The binder covered a patch of beta strands and adjoining loops near the N-terminal end of its target, a bacterial sulfurtransferase of the TusA family. This surface offered exposed backbone for hydrogen bonding, along with a mix of aliphatic, polar and charged side chains.

Target sequence: MNPEREITATKNLRGVNCPMNLVYTKVAMAALKPGEVLEIILDNGPPINNVPGSVKKEGHEVLSQTQLTDGAWSVLVRKSPQTPKSP

The binder was a nanobody (VHH), with this starting sequence: QVQLVESGGGSVQAGGSLRLSCAASGQTSSLYYMGWFRQAPGKEREGVAALTIELGLRYYADSVKGRFTVSLDNAKNTVYLQMNSLKPEDTALYYCAAAKKGWIFGGPGRDPDYWGQGTQVTVSA

The two are predicted to dock like this:
Amino acid sequence: MNPEREITATKNLRGVNCPMNLVYTKVAMAALKPGEVLEIILDNGPPINNVPGSVKKEGHEVLSQTQLTDGAWSVLVRKSPQTPKSP
Amino acid sequence: QVQLVESGGGSVQAGGSLRLSCAASGQTSSLYYMGWFRQAPGKEREGVAALTIELGLRYYADSVKGRFTVSLDNAKNTVYLQMNSLKPEDTALYYCAAAKKGWIFGGPGRDPDYWGQGTQVTVSA
């Protein structure tokens, strides 16, 4: 059973290369409350290889990475229970 | 290129149930998600519930969690909204919506590509 079937938002980043895909991901994550789930859609190759790692470094949890029929990836990310705070 | 036709709206007393349907036709293979928005008089349109077509990921607004269920019948290209335990605050014009790209079910600013005509739901106290 996958309790992460509910999402708060989805962000389609097909065609978006690093570093802008990371920027867009961070903006989307900032709009979420702790515990909420974002779907990020990433191209195969550098995006799927790099973005999940960056999300983990920010303290968020990557729940799944699922390849879609067109070859892109659906990545589910849960916002950290302890939201990073700006000074 | 995509037409959305809603049905199932009506009037009920608080605590009642309604089931909305939205049939999609046209170039539906390009759609990424389908869902429901609503707009009450004097308020901004808000997302209610949606699902992504390929993976079945679901979104619900906080105000409807536990009471509304979104589902999809792929064979009929039809999305449903089962609305239970209805409250007067649920009174609104309900729109079916679909998009080829998705940013936001509950967030600011990004609109679906396709909209239905709307179906009225009225919940009396």

Every structure and binding outcome here was predicted by computation, and none was measured. Residues are numbered sequentially along each chain, without an antibody numbering scheme.

Of the binder's three complementarity-determining loops, CDR2 supplied most of the starting interface, through E54, L55, L57, R58 and Y59. CDR1 placed Y32 against target E39 and I41, while the backbone of W103 in CDR3 hydrogen-bonded to that of target T10. Each candidate was made from the baseline, the best design so far, and compared with it.

## Candidate 1: Y32->Q

Carrying Y32->Q, the binder was predicted to bind worse than the baseline. In CDR1, the tyrosine had hydrogen-bonded to target E39 and rested against E39 and I41. The variant could not be placed reliably on the target. Glutamine can form hydrogen bonds but lacks a broad, rigid ring, which suggested that polarity alone was insufficient here. The substitution was dropped.

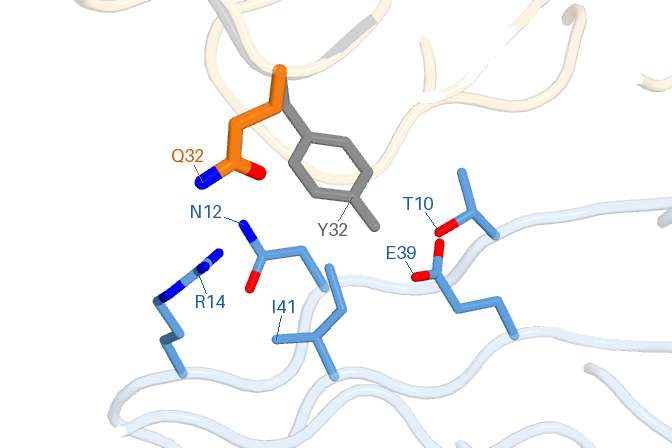
Y32->Q is overlaid on the earlier pose, with the old side chain gray, the new one orange, and target T10, N12, R14, E39 and I41 blue. These views use one predicted model apiece and draw its polar contacts as dashes; the discussion ignores those that don't recur across predictions.

## Candidate 2: E54->S, G102->Y, G106->H

The predicted outcome for E54->S, G102->Y and G106->H, relative to the baseline, was a large loss. Binder E54 had lain against target L68 and T69, hydrogen-bonding to the side chain and backbone of T69. In CDR3, G102 had grazed target T10 and N12, and G106 target T8. No dependable pose emerged. Serine's shorter reach or crowding by the new rings might have been responsible, and none of the three was kept.

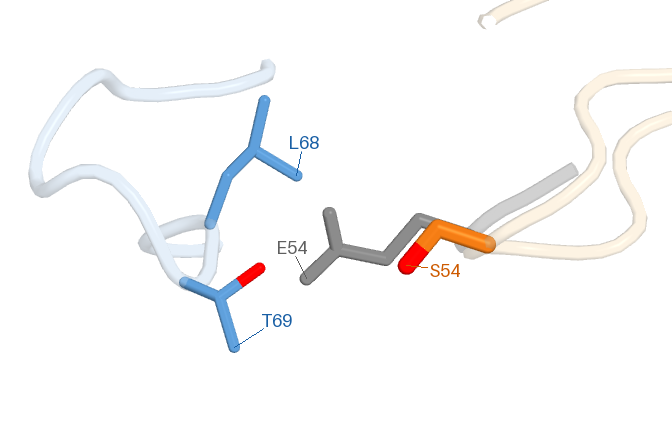
E54->S is overlaid on the earlier pose beside target L68 and T69.

## Candidate 3: L55->V, L57->G

The binder with L55->V and L57->G was a far weaker predicted hit than the baseline. In CDR2, L55 had covered target T66 and L68, while L57 had nestled among target R5, I7, E39 and L76. The variant's placement was uncertain, but shortening one leucine and removing the other's side chain probably sacrificed buried nonpolar surface. Both leucines stayed.

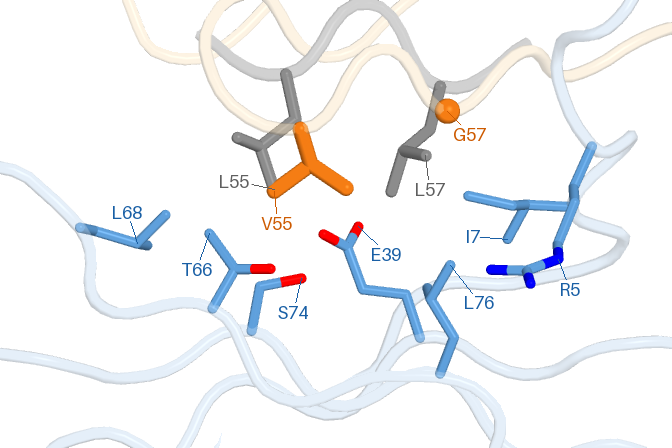
L55->V and L57->G are shown with target R5, I7, E39, T66, L68 and L76.

## Candidate 4: G102->R

Variant G102->R, modelled against the target, showed a large loss in affinity. The CDR3 glycine had only brushed target T10 and N12, and the variant had no trustworthy pose. A glycine with little contact can still matter, because it fits tight spaces and allows unusual backbone angles. Arginine may have failed on either count, and the baseline was unchanged.

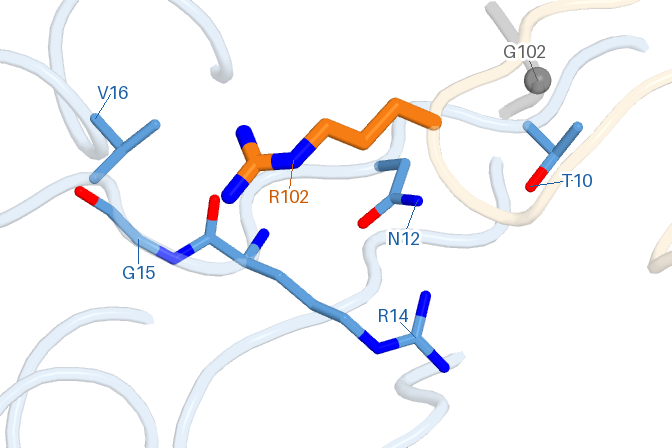
G102->R is overlaid on the earlier pose near target T10, N12, R14, G15 and V16.

## Candidate 5: L55->F, L57->I

For this target, the variant with L55->F and L57->I was predicted to be a far worse binder than the baseline. No convincing arrangement replaced the packing of binder L55 on target T66 and L68, or of binder L57 around target I7 and L76. Both new residues were hydrophobic, so shape was the likelier problem: phenylalanine is bulkier, and isoleucine branches nearer the backbone. The pair was discarded.

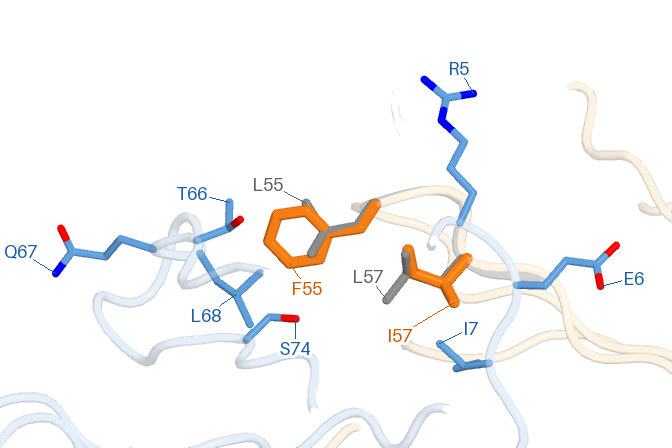
L55->F and L57->I are overlaid on the earlier pose near target R5, I7, T66, L68 and S74.

## Candidate 6: G106->L

Carrying G106->L, the binder was predicted to bind better than the baseline. Where the CDR3 glycine had scarcely reached target T8, leucine packed against target T10. Threonine has a methyl group as well as a hydroxyl, so the gain plausibly came from covering nonpolar surface on this strand. Although binder framework residue Y60 lost its contact with target E6, this candidate became the baseline.

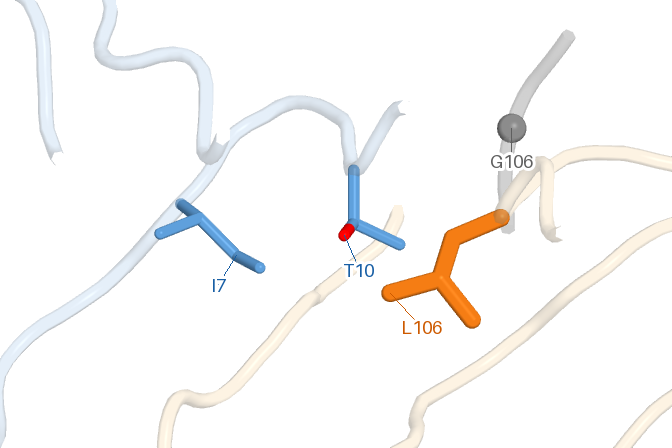
G106->L is shown near target I7 and T10, with the old binder overlaid on the new pose.

## Candidate 7: Y32->V

Against the new baseline, the computed outcome for Y32->V was a large loss. Binder Y32 had still hydrogen-bonded to target E39 and leaned on I41, whereas the variant found no reliable pose. Valine has no side-chain hydrogen-bonding group and was probably too short to replace the ring. Tyrosine was retained.

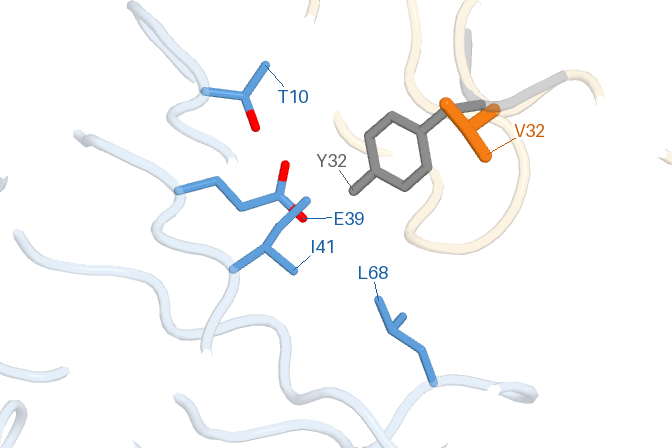
Y32->V is overlaid on the earlier pose with target T10, E39, I41 and L68.

## Candidate 8: F105->H

The binder with F105->H was a predicted hit comparable to the baseline. This CDR3 phenylalanine had made only glancing contact with target T10, and histidine made no consistent contact. With so little interaction at stake, a more polar ring apparently mattered little. The baseline kept F105.

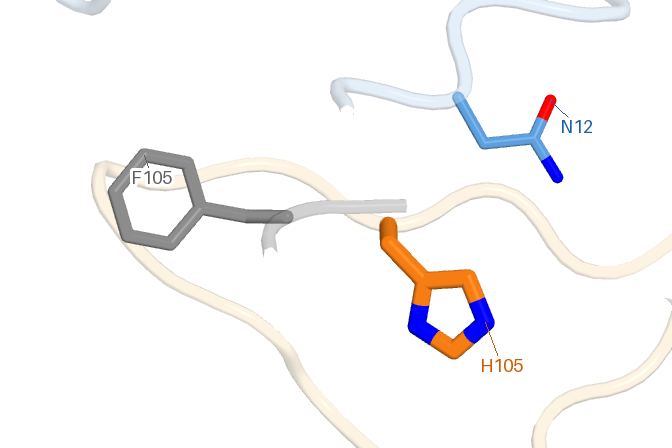
F105->H is shown near target N12, with the old binder overlaid on the new pose.

## Candidate 9: Y33->R, R58->T, L106->P

The variant with Y33->R, R58->T and L106->P showed a large loss in computed affinity. Binder Y33, in CDR1, had made no lasting contact. Binder R58 had packed and formed a salt bridge with target E4, while pairing its backbone with target R5 and I7, and binder L106 had covered target T10.

The new pose was unresolved. Threonine removed a charge, and proline removed both the leucine side chain and a backbone hydrogen-bond donor, but the three effects could not be separated. All were dropped.

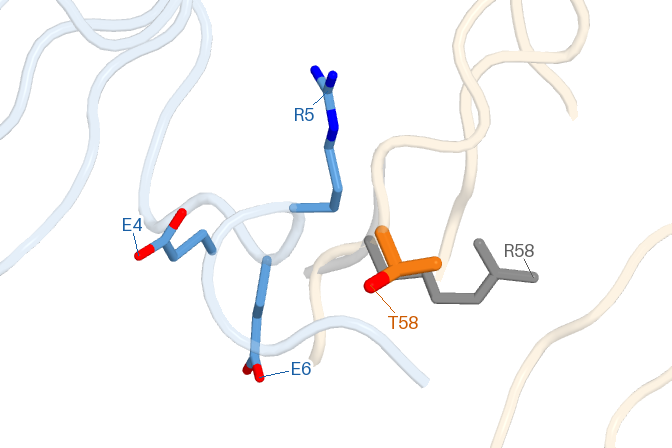
R58->T is shown with target E4, R5 and E6.

## Candidate 10: R58->N, Y59->Q

Toward the target, the variant with R58->N and Y59->Q was a far worse predicted binder than the baseline. In CDR2, R58 had engaged target E4, R5 and I7, and Y59 had rested on target T8. The variant could not be positioned with confidence. Smaller, neutral side chains gave up the salt bridge and the ring, and may have unsettled the backbone pairing. The baseline stood.

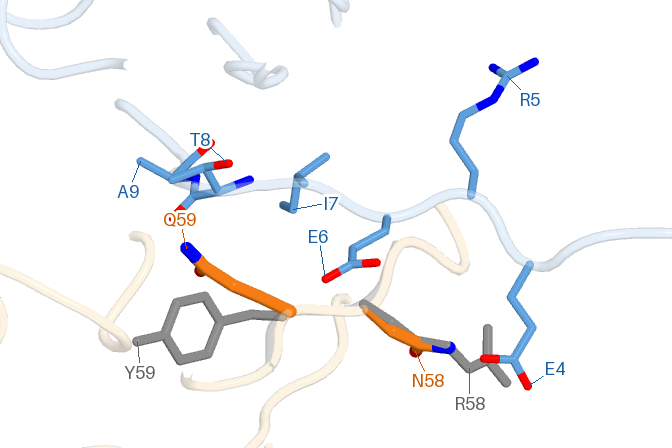
R58->N and Y59->Q are overlaid on the earlier pose along target E4 through A9.

## Candidate 11: Y59->I, F105->L

Carrying Y59->I and F105->L, the binder was expected to bind better than the baseline. Binder Y59 had packed only on target T8, whereas isoleucine lay along I7, T8, A9 and T10. At binder position 105, a faint touch on target T10 gave way to no stable contact.

Elsewhere, binder Y32 gained packing on target T10 and N12 but lost its hydrogen bond to E39. Target E6 regained contact with binder Y60 and lost a salt bridge to binder K65. The broader aliphatic packing might have helped, though neither substitution was tested alone. Both were carried forward.

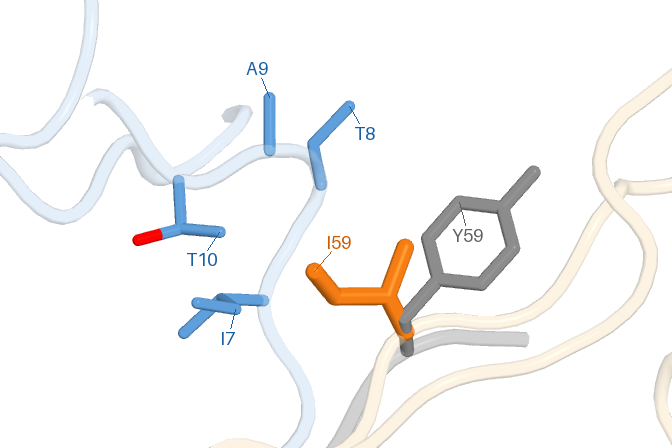
Y59->I is shown with target I7, T8, A9 and T10.

## Candidate 12: Y33->V, I59->Y, K101->P

The predicted outcome for Y33->V, I59->Y and K101->P, compared with the baseline, was a gain. Binder V33 just reached target T10, where Y33 had held no contact, and the restored Y59 only skimmed target I7 and T8, giving up isoleucine's packing. In CDR3, K101 had made a backbone hydrogen bond to target N12 and lain against R14, whereas proline packed on N12.

The pose also shifted. Binder Y32 recovered its hydrogen bond and packing with target E39 while leaving N12, and target E6 traded binder Y60 for the K65 salt bridge. Proline may have stiffened the loop helpfully, but credit belonged to the set, which entered the baseline together.

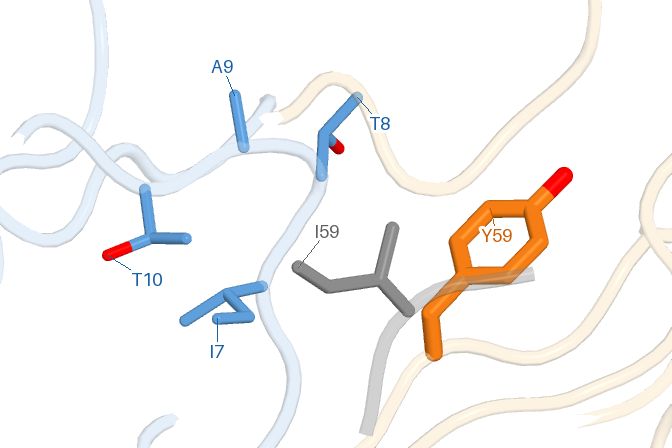
I59->Y is shown with target I7, T8, A9 and T10.

## Candidate 13: K100->P, G109->S

The binder with K100->P and G109->S was modelled as a hit on a par with the baseline. Neither CDR3 position engaged the target steadily before or after, consistent with the neutral result. Binder Y32 lost its packing on target T10 at no evident cost. The substitutions were not adopted.

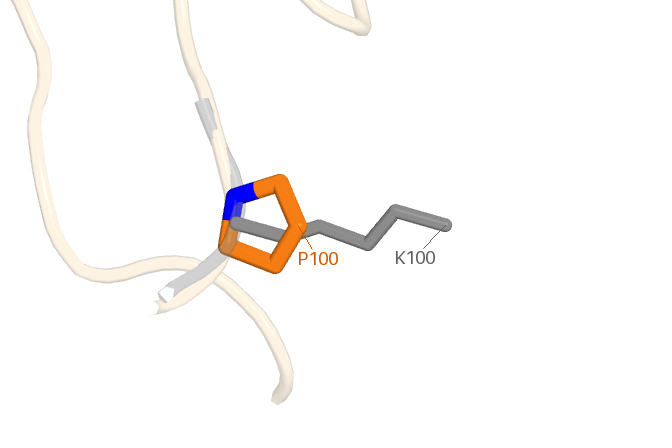
K100->P is shown with no target residue close enough to be drawn.

## Candidate 14: P108->D, D111->S

The variant with P108->D and D111->S, assessed against the target, showed a gain in predicted affinity. Neither the old nor the new residues at these CDR3 positions held any contact with the target, so direct interactions did not explain it. Nearby, binder L105 began to pack on target T8, hinting at a change in how the loop sat. Both substitutions joined the baseline.

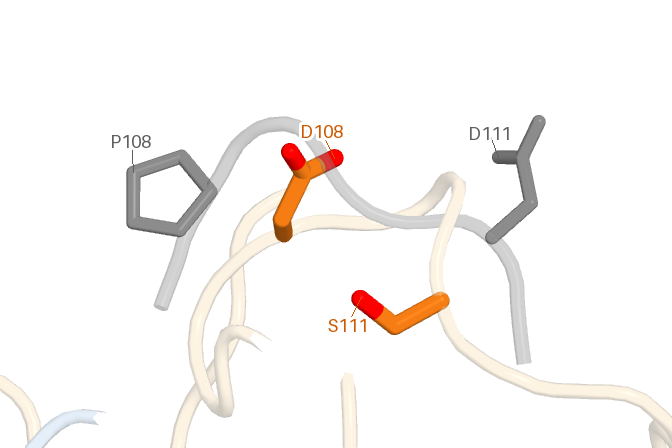
P108->D and D111->S are shown with no target residue near enough to be drawn.

## Candidate 15: G102->T, L105->I

For this target, the variant with G102->T and L105->I was computed to be a far worse binder than the baseline. Binder T102 preserved glycine's backbone hydrogen bond with target N12, but binder P101 lost its packing there. Binder I105 only grazed target T8 and A9, where leucine had packed on T8. Both new residues were beta-branched, and either may have hindered the loop's close fit. Neither was kept.

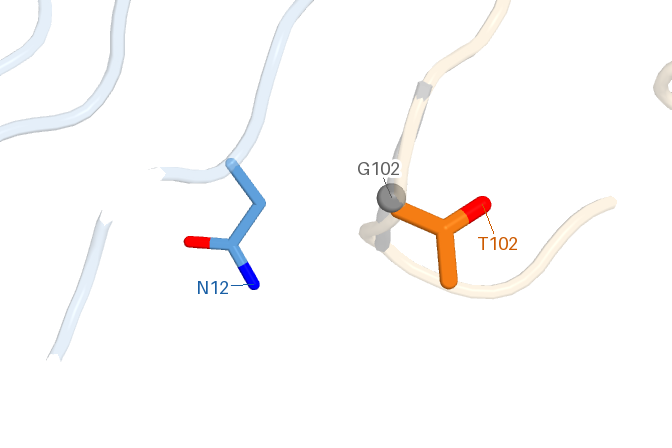
G102->T is shown beside target N12.

## Candidate 16: Y32->T, L55->I, L105->Y

Carrying Y32->T, L55->I and L105->Y, the binder was predicted to bind far worse than the baseline. Binder T32 lost the ring's packing on target T10, E39 and I41, and the hydrogen bond to E39. Binder I55 exchanged packing on target T66 and L68 for marginal contact with E39, L68 and S74. At binder position 105, packing moved from target T8 to A9 and the helix residue A31. The lost contacts probably outweighed the new ones, and the set was discarded.

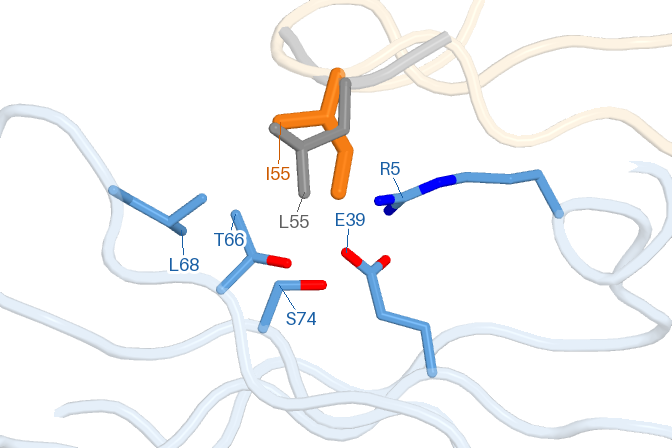
L55->I is shown with target R5, E39, T66, L68 and S74.

## Candidate 17: L55->F, Y59->W

With the baseline as reference, the modelled outcome for L55->F and Y59->W was a large loss. Binder L55 had sat on target T66 and L68, while binder Y59 had lightly touched target I7. No reliable complex was obtained. Either larger side chain might have crowded CDR2 against the target, and the baseline was retained.

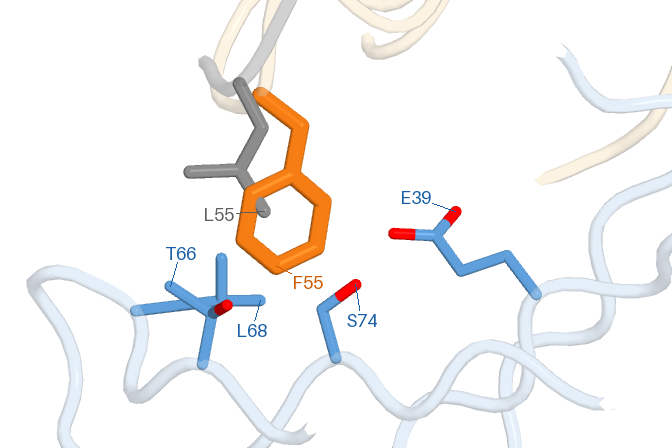
L55->F is overlaid on the earlier pose near target E39, T66, L68 and S74.

## Candidate 18: Y32->L, R58->H, G102->L

The binder with Y32->L, R58->H and G102->L was a much weaker predicted hit than the baseline. All three loops were affected: Y32 had contacted target T10, E39 and I41, R58 had paired with the backbone of target R5 and I7, and G102 with that of target N12. The variant's placement was too uncertain to show which change mattered, and none was carried forward.

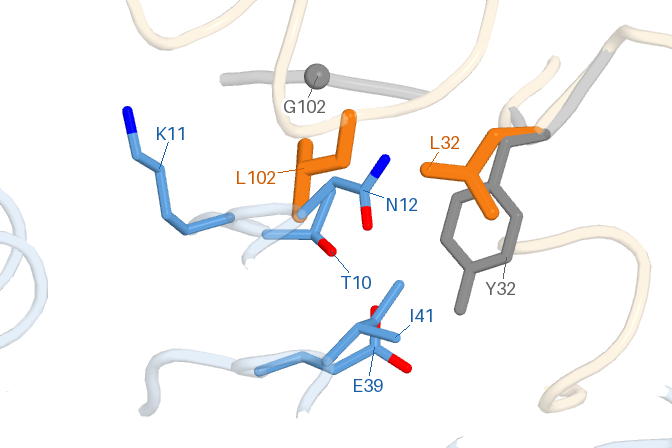
Y32->L and G102->L are overlaid on the earlier pose with target T10, K11, N12, E39 and I41.

## Candidate 19: Y32->L

Variant Y32->L, modelled against the target, showed a loss in affinity. Leucine kept the CDR1 contact with target I41 but gave up the packing on T10 and E39 and the hydrogen bond to E39. A nonpolar side chain therefore seemed to do only part of tyrosine's job, and the baseline kept Y32.

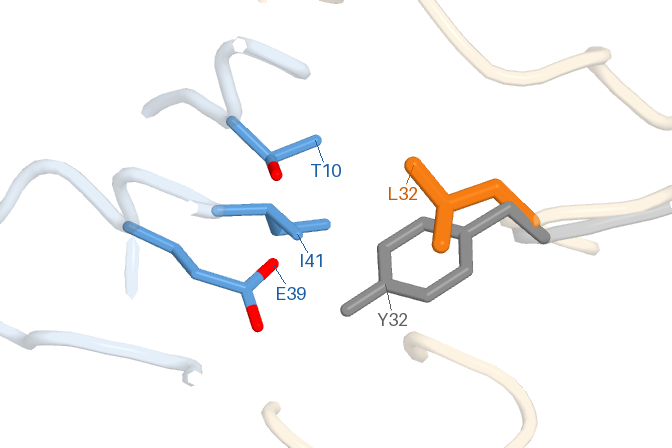
Y32->L is shown with target T10, E39 and I41.

## The resulting design and the target's preferences

The best design was candidate 14, which had a confidently modelled interface and was predicted to bind far better than the start. It carried Y33->V, K101->P, F105->L, G106->L, P108->D and D111->S, with position 59 back at tyrosine.

Final sequence: QVQLVESGGGSVQAGGSLRLSCAASGQTSSLYVMGWFRQAPGKEREGVAALTIELGLRYYADSVKGRFTVSLDNAKNTVYLQMNSLKPEDTALYYCAAAKPGWILLGDGRSPDYWGQGTQVTVSA

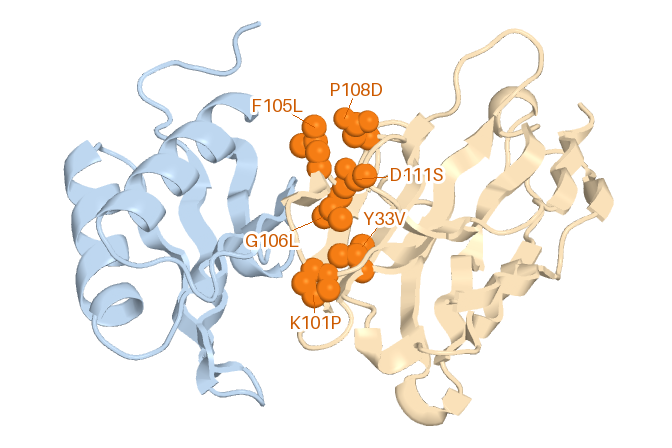
The whole final complex is shown with the target pale blue, the binder pale orange, and the side chains that differ from the start as orange spheres.

The predictions favored a binder that followed the target's backbone from R5 to N12. Binder R58 formed backbone hydrogen bonds with target R5 and I7, and binder L106, I104 and G102 did so with target T8, T10 and N12, respectively. Nonpolar binder residues P101, I104, L105 and L106 covered the same stretch, and the large ring of W103 reached from target A9, T10 and K11 to the helix residues A28 and A31. Among the retained substitutions, only G106->L showed a predicted benefit on its own.

Beside this stretch, the predictions favored tyrosine at binder position 32, offering both a ring for target I41 and a hydrogen bond for target E39. They also favored leucines at binder positions 55 and 57, for the surface around target I7, T66, L68 and L76. Polar contacts completed the interface, with binder E54 hydrogen-bonding to target T69 and binder K65 forming a salt bridge with target E6.

The predictions argued against replacing binder Y32 with a smaller polar or aliphatic residue, or giving G102 a side chain. Every candidate that altered binder E54, L55, L57 or R58 also fared far worse, though always with more than one substitution present. There was more room to vary binder positions 59 and 105, depending on the accompanying changes, and the CDR3 positions that made no steady contact with the target.